# Minibinder design against a Pseudoalteromonas chemotaxis protein

The target is a chemotaxis protein from Pseudoalteromonas, possibly a single domain of it.

Target sequence: MNEIDSFCFRQESERLMKLCMAQMQLSLQQSDKEVEKLTSSFQELANICPQLETTIKQLNLTEHIEIDALHEKMRQQVNQSIVAFQFYDRLSQQLNHVINNLELLSQLTQDNTNLADESKWLELRTHVLKSYSMESEHLIFQAIMAGKDVPEAIQLQQTSSQPNDDIELF

Starting binder: MKREALRYVRKVLRKLRIIDRSLEKLIRRFKGDEEVAKGYKRAQKSARALLRFYKRVERKIEAL

Predicted structure:
Amino acid sequence: MNEIDSFCFRQESERLMKLCMAQMQLSLQQSDKEVEKLTSSFQELANICPQLETTIKQLNLTEHIEIDALHEKMRQQVNQSIVAFQFYDRLSQQLNHVINNLELLSQLTQDNTNLADESKWLELRTHVLKSYSMESEHLIFQAIMAGKDVPEAIQLQQTSSQPNDDIELF
Amino acid sequence: MKREALRYVRKVLRKLRIIDRSLEKLIRRFKGDEEVAKGYKRAQKSARALLRFYKRVERKIEAL
């Protein structure tokens, strides 16, 4: 019941942490891959467009007149989707922070001498705080360290946010 | 001229099909985020309109 149970718990915790990290990273990779594929395909279409218009015009078809407007409309809608990515980019950054923090925790818990070493846990906490670049991350960190539970920390962050967020638009 | 035009149109059709499939995957990934999914759905509608347009162009060129 003693040390064997303790080792099993640590091993299972490490495995779960690594599983969570892998699942998050796979999800991030798949999203980034599809965005790259989309962006590349639009660039290839733009490169084909002048030659396509020329060949359709040479066949005395009127459809060449519509091509520029149709492609411009699709390009503008892709740009609007890129602007909507401001939320995705922030989510991606937050997930990368979670992945990094889980990796540090996994490394810390691998050595039994670290588990009782208060200075090692303080170093981890300090590193996590310094890595945050978003005010929302700092607010949640402060609430959790003050003993708030997760729903309470989220509520405090939401009530502390200013209504007029500055968002750059292109 | 006819063969070259068909080559370009079919190349565009292939790229638009790739775009449609990528947008479908992104829409499914972001089902829980209405604002992001809505943007991709709008772009997918436009890509599908272009697919219909170029299928019509292909048929017109083939009939020449």

All structures and changes in binding described here are computed, not measured.

## 1. Binder positions 40 and 50

Provided p.Tyr40Asn and p.Leu50Lys are present, the binder's hold is predicted to loosen, so the starting design remains the baseline. In the second helix, Asn40 gives up the tyrosine's contact with target Ser81. Lys50 keeps target Met74 but trades Leu70 for Lys73 and Gln77, and the pose shifts. Both substitutions remove hydrophobic surface, a plausible cost.

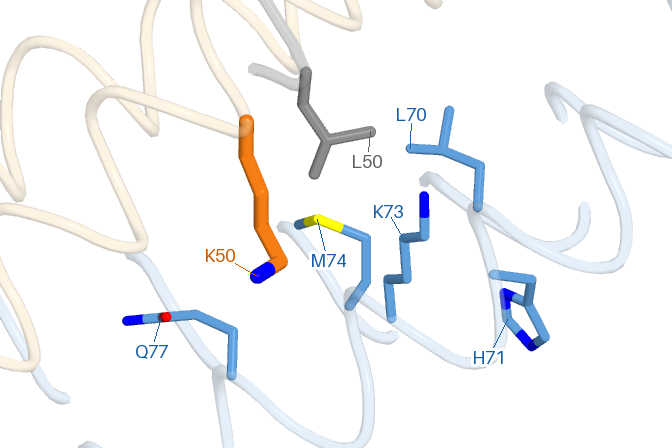
Binder p.Leu50Lys near target Leu70, Lys73, Met74 and Gln77, with the old side chain gray, the new one orange and target residues blue. These views use one predicted model apiece and draw its polar contacts as dashes; some don't hold up in repeat predictions, and the text doesn't count them.

## 2. Binder position 30

From what the model says, p.Phe30His likely diminishes binding, and it is dropped. Phe30, ending the first helix, rests against target Tyr88. The more polar histidine finds no stable partner in this design, which probably explains the loss.

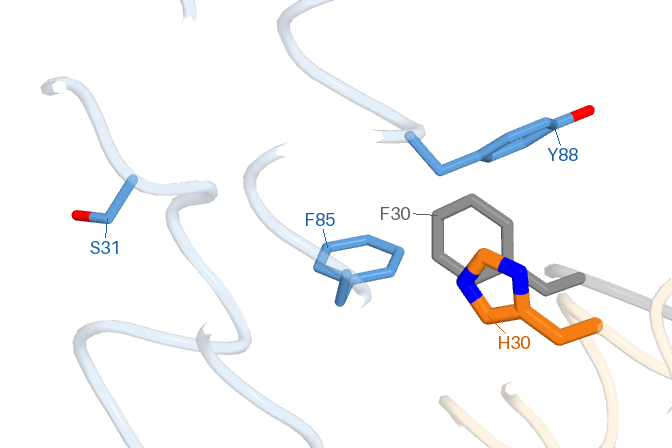
Binder p.Phe30His near target Ser31, Phe85 and Tyr88.

## 3. Binder positions 56 and 60

The p.Arg56Lys and p.Lys60Asn variant shows sharply reduced predicted binding and is discarded. In the baseline, Arg56 only grazes the target, while Lys60 forms a salt bridge with target Glu63 that neutral asparagine cannot reproduce. That may matter, but the variant cannot be placed reliably, so the cause is uncertain.

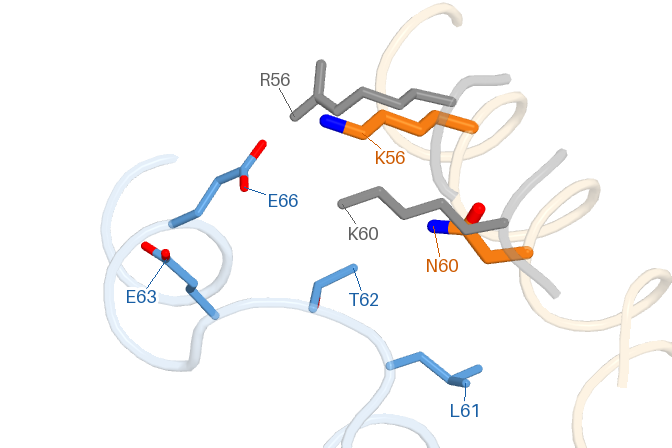
Binder p.Lys60Asn and p.Arg56Lys near target Glu63 and Glu66.

## 4. Binder positions 33 and 36

For predicted binding, p.Asp33Ala with p.Val36Thr is neutral, and the baseline stands. Both original residues, around the turn between the helices, only brush the target. Ala33 has no lasting contact, while Thr36 settles against target Ala84.

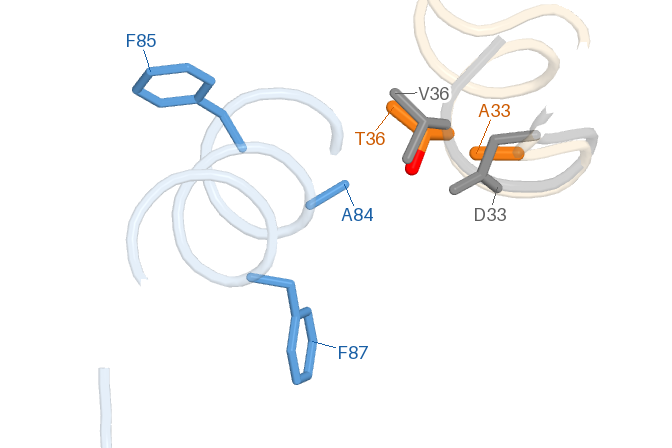
Binder p.Val36Thr and p.Asp33Ala near target Ala84, Phe85 and Phe87.

## 5. Binder positions 23, 42, 54 and 57

With p.Leu23Met, p.Arg42His, p.Tyr54Leu and p.Val57Ile, the hold is expected to loosen greatly, and none is kept. In the baseline, Leu23 meets target Leu38, Arg42 is peripheral, and Val57 meets target Ile56 and Glu63. Tyr54 touches target Leu52 and hydrogen-bonds to His71, a bond leucine cannot make. Without a trustworthy pose, no single substitution can be blamed.

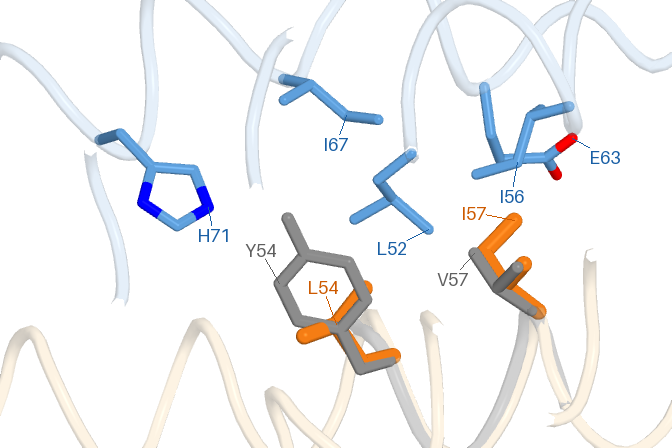
Binder p.Tyr54Leu and p.Val57Ile, overlaid on the baseline pose, near target Leu52, Ile56, Glu63 and His71.

## 6. Binder position 40

According to the model, p.Tyr40Phe likely enhances binding, and it becomes the baseline. Without its hydroxyl, the ring moves from target Ser81 to Ala84 and Tyr88, while binder Phe30 gains target Ser31 and Leu91. A fully nonpolar ring seems to suit this patch, despite the loss of a hydrogen bond between the backbone of binder Gly39 and target Ser81.

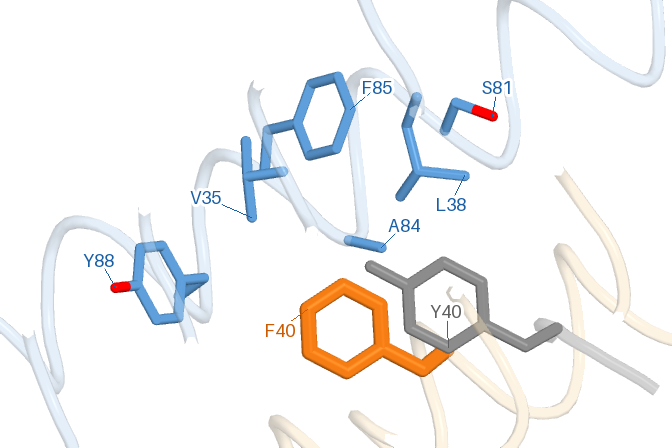
Binder p.Tyr40Phe near target Ser81, Ala84, Phe85 and Tyr88.

## 7. Binder position 39

The p.Gly39Ala variant shows reduced binding in the prediction and is set aside. Gly39 skims target Gln80 and Ala84, whereas alanine presses on Ser81. Contacts rearrange elsewhere, with binder Leu26 losing target Ser31 and binder Phe30 losing target Leu91. The added methyl may disturb a close fit between helices.

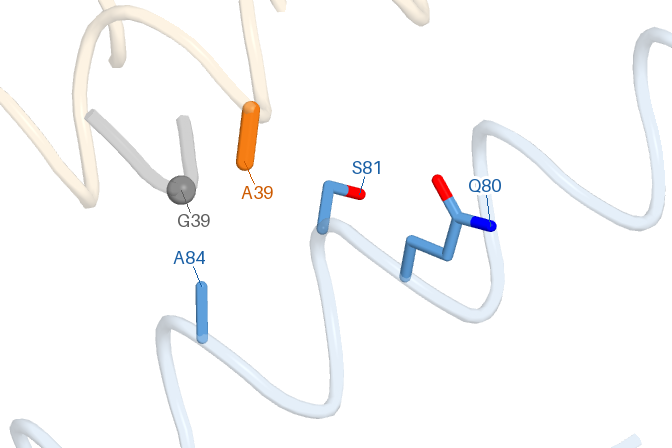
Binder p.Gly39Ala near target Gln80, Ser81 and Ala84.

## 8. Binder positions 8, 11, 12 and 22

In the model, combining p.Tyr8Lys, p.Lys11Arg, p.Val12Ile and p.Ser22Gly is strongly detrimental, so the baseline stays. Lys8 loses the tyrosine's contacts with target Ile48 and Thr55 and its hydrogen bond to Gln51. Gly22 loses a hydrogen bond to target Glu34 and may destabilize the first helix. These costs apparently outweigh a salt bridge from Arg11 to target Glu44 and wider packing by Ile12.

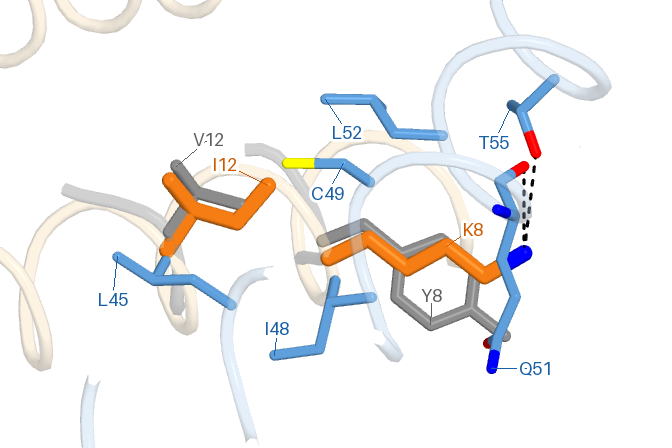
Binder p.Tyr8Lys and p.Val12Ile near target Leu45, Ile48, Gln51, Leu52 and Thr55.

## 9. Binder positions 19 and 23

Provided p.Ile19Asn and p.Leu23Tyr are present, the hold is predicted to tighten, and both enter the baseline. These first-helix positions keep their contact with target Leu38. Asn19 gives up target Phe42 but hydrogen-bonds to Ser41, while Tyr23 reaches target Gln77 and Ser81 with hydrogen bonds. Pairing with the polar groups beside a hydrophobic patch probably helps, though the two contributions cannot be separated.

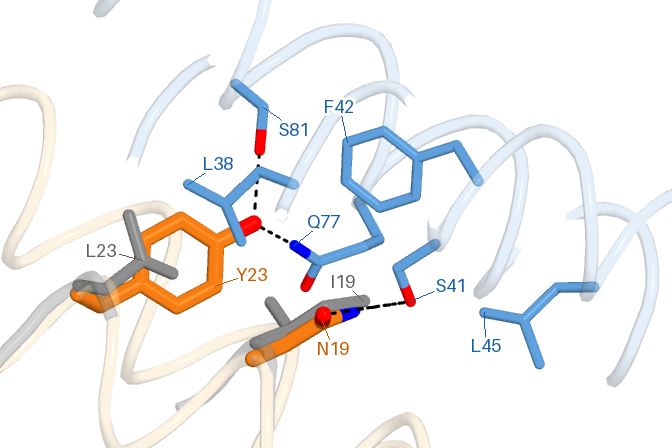
Binder p.Ile19Asn and p.Leu23Tyr near target Leu38, Ser41, Gln77 and Ser81.

## 10. Binder positions 25 and 49

The model suggests that p.Lys25Arg with p.Ala49Glu has little effect on binding, and neither is adopted. Arg25 preserves both the salt bridge to target Glu34 and the proximity to like-charged Lys37. Position 49 stays clear of the target.

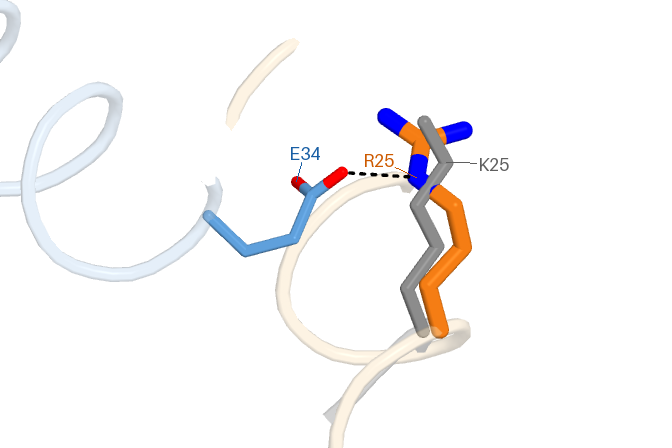
Binder p.Lys25Arg near target Glu34.

## 11. Binder positions 5, 26, 35 and 40

The variant carrying p.Ala5Lys, p.Leu26Phe, p.Glu35Asp and p.Phe40Leu shows greatly reduced predicted binding and is abandoned. In the baseline, Ala5 is marginal, Leu26 lies against target Ser31, Glu34 and Val35, Glu35 meets target Phe87, and Phe40 fits against target Ala84, Phe85 and Tyr88. Crowding at 26 or losing the ring at 40 could be responsible, but the pose is too uncertain to tell.

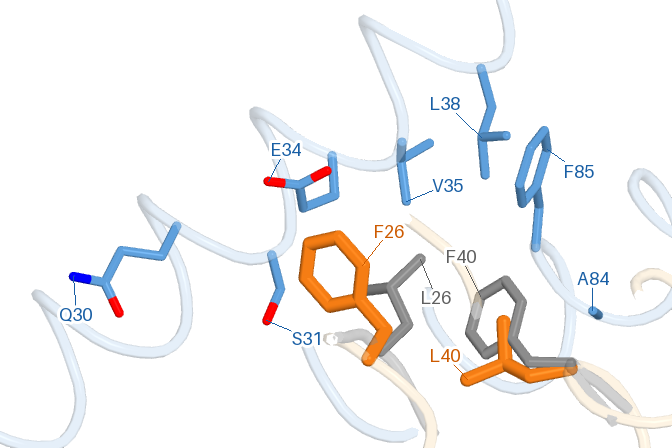
Binder p.Leu26Phe and p.Phe40Leu, overlaid on the baseline pose, near target Ser31, Val35, Ala84 and Phe85.

## 12. Binder positions 33 and 40

For binding to the target, p.Asp33Glu with p.Phe40Tyr is predicted to be detrimental, leaving the baseline unchanged. Glu33 keeps target Leu91, but Tyr40 loses target Tyr88, and binder Val36 loses both of those partners. Together with step 6, this points to the hydroxyl as the likely liability.

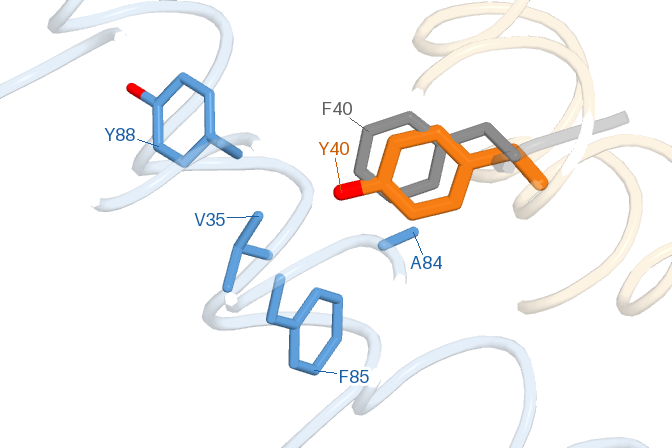
Binder p.Phe40Tyr near target Ala84, Phe85 and Tyr88.

## 13. Binder position 11

With p.Lys11Arg, the binder's grip is expected to hold about level, and the baseline keeps lysine. Either long side chain lies against target Ile48, so this substitution alone is unlikely to explain step 8.

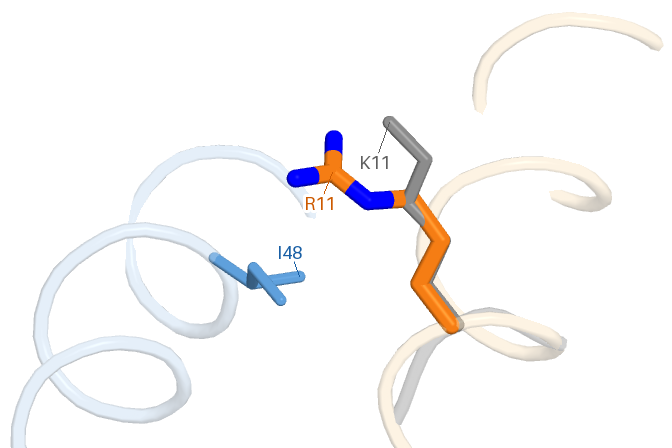
Binder p.Lys11Arg near target Ile48.

## 14. Binder positions 8, 25, 30 and 43

From what the model says, the set p.Tyr8Met, p.Lys25Arg, p.Phe30His and p.Ala43Val likely diminishes binding, and it is not retained. Met8 loses target Ile48 and the hydrogen bond to Gln51, while Arg25 keeps its salt bridge. His30 hydrogen-bonds to target Ser31 but loses Leu91. The bulkier Val43 moves from target Gln80 to Met74, Gln77 and Val78. Any of the altered contacts could contribute.

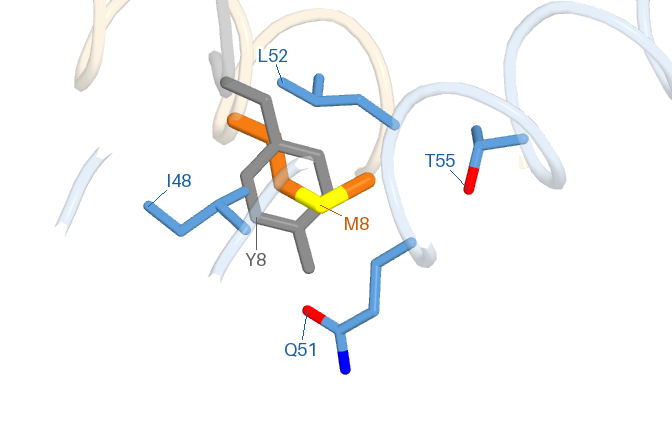
Binder p.Tyr8Met near target Ile48, Gln51, Leu52 and Thr55.

## 15. Binder positions 33 and 42

The p.Asp33Thr and p.Arg42Thr variant shows essentially unchanged computed binding, so the baseline remains. Thr33 still meets target Leu91, and Thr42 rests on target Gln80, which arginine only skirts. Neither original charge appears essential.

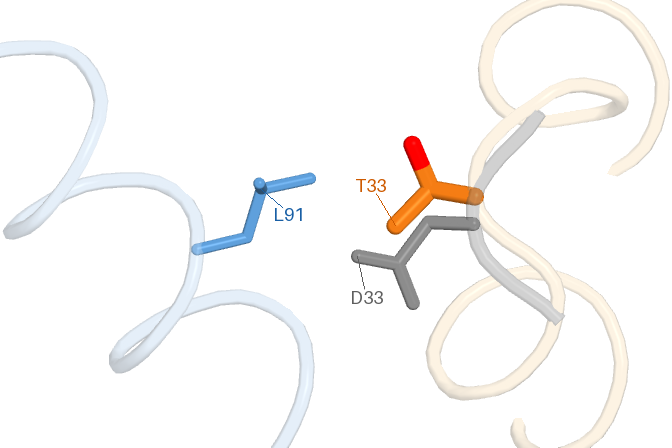
Binder p.Asp33Thr near target Leu91.

## 16. Binder positions 12, 22, 30 and 53

For predicted binding, the set p.Val12Ile, p.Ser22Thr, p.Phe30His and p.Phe53Met is beneficial, and it forms the new baseline. Ile12 extends beyond target Leu45 and Ile48 to Cys49 and Leu52, and Met53 adds target Ala69 to Leu70 and Lys73. Thr22 replaces a hydrogen bond to target Glu34 with packing, and the salt bridge to that residue passes from binder Lys25 to Arg29.

His30 now hydrogen-bonds to target Ser31 while keeping Tyr88 and Leu91, unlike in steps 2 and 14. Fuller packing may explain the gain, but no substitution earns individual credit.

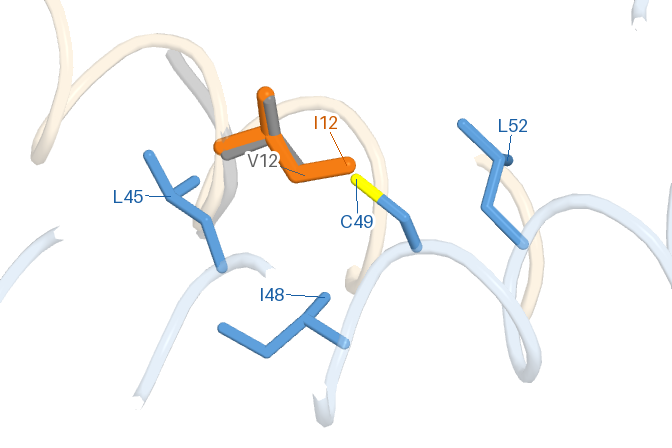
Binder p.Val12Ile near target Leu45, Ile48, Cys49 and Leu52.

## 17. Binder position 57

Provided p.Val57Ile is the only substitution, the hold is predicted to stay much the same, and valine is kept. Isoleucine retains target Leu70 but loses Ile65, so its extra carbon brings no evident benefit.

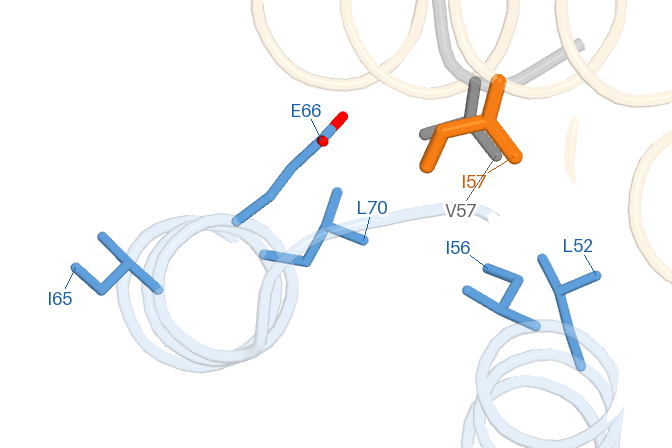
Binder p.Val57Ile near target Ile65 and Leu70.

## 18. Binder positions 8 and 64

According to the model, p.Tyr8Arg with p.Leu64Ala likely has little effect on binding, and neither is carried forward. Arg8 loses target Thr55 but keeps Ile48 and Leu52 and hydrogen-bonds to Gln51, apparently standing in for the ring. At the binder's C-terminus, Ala64 keeps target Leu61 but loses Leu59.

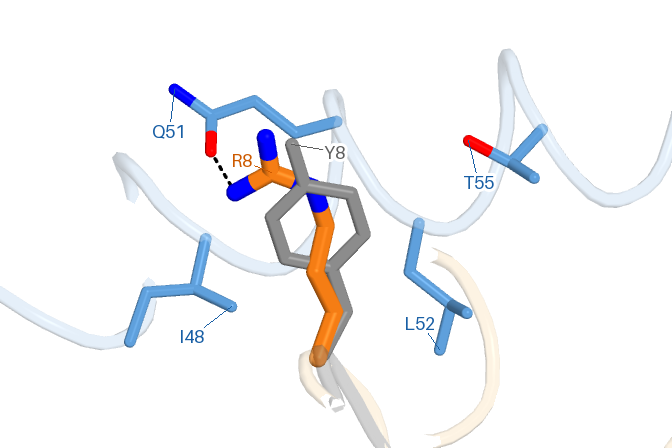
Binder p.Tyr8Arg near target Ile48, Gln51, Leu52 and Thr55.

## The resulting design and what the target favors

The best design is the baseline from step 16, carrying p.Val12Ile, p.Ile19Asn, p.Ser22Thr, p.Leu23Tyr, p.Phe30His, p.Tyr40Phe and p.Phe53Met. Its predicted binding is far better than the starting binder's, and its interface is modelled with confidence.

Final binder: MKREALRYVRKILRKLRINDRTYEKLIRRHKGDEEVAKGFKRAQKSARALLRMYKRVERKIEAL

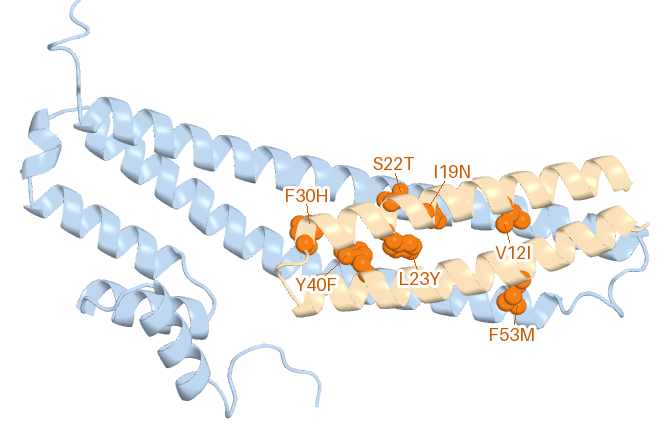
The final complex, with the target pale blue, the binder pale orange and substituted side chains as orange spheres.

The predictions favor hydrophobic packing along both binder helices, with hydrogen bonds where the target turns polar. The clearest preference is binder Phe40 against target Ala84, Phe85 and Tyr88. Binder Ile12 and a long side chain at 8, tyrosine or arginine, cover the region around target Ile48 and Leu52. Binder Leu50, Met53, Tyr54 and Val57 cover the area around target Leu70 and Met74.

In the middle, the predictions favor binder Asn19 and Tyr23 as a pair, bonding to target Ser41, Gln77 and Ser81. Binder Lys15, Arg29 and Glu35 complement target Glu44, Glu34 and Arg90, respectively, though none is tested alone. Binder positions 11, 25, 33, 42 and 49 appear tolerant.

The predictions argue against tyrosine at binder position 40 and against enlarging Gly39. Histidine at 30 appears to depend on its surroundings. Lysine at 8 or 50, glycine at 22, asparagine at 60, and leucine or asparagine at 40 occur only in combinations predicted to bind worse, so they warrant caution even though their individual effects are unresolved.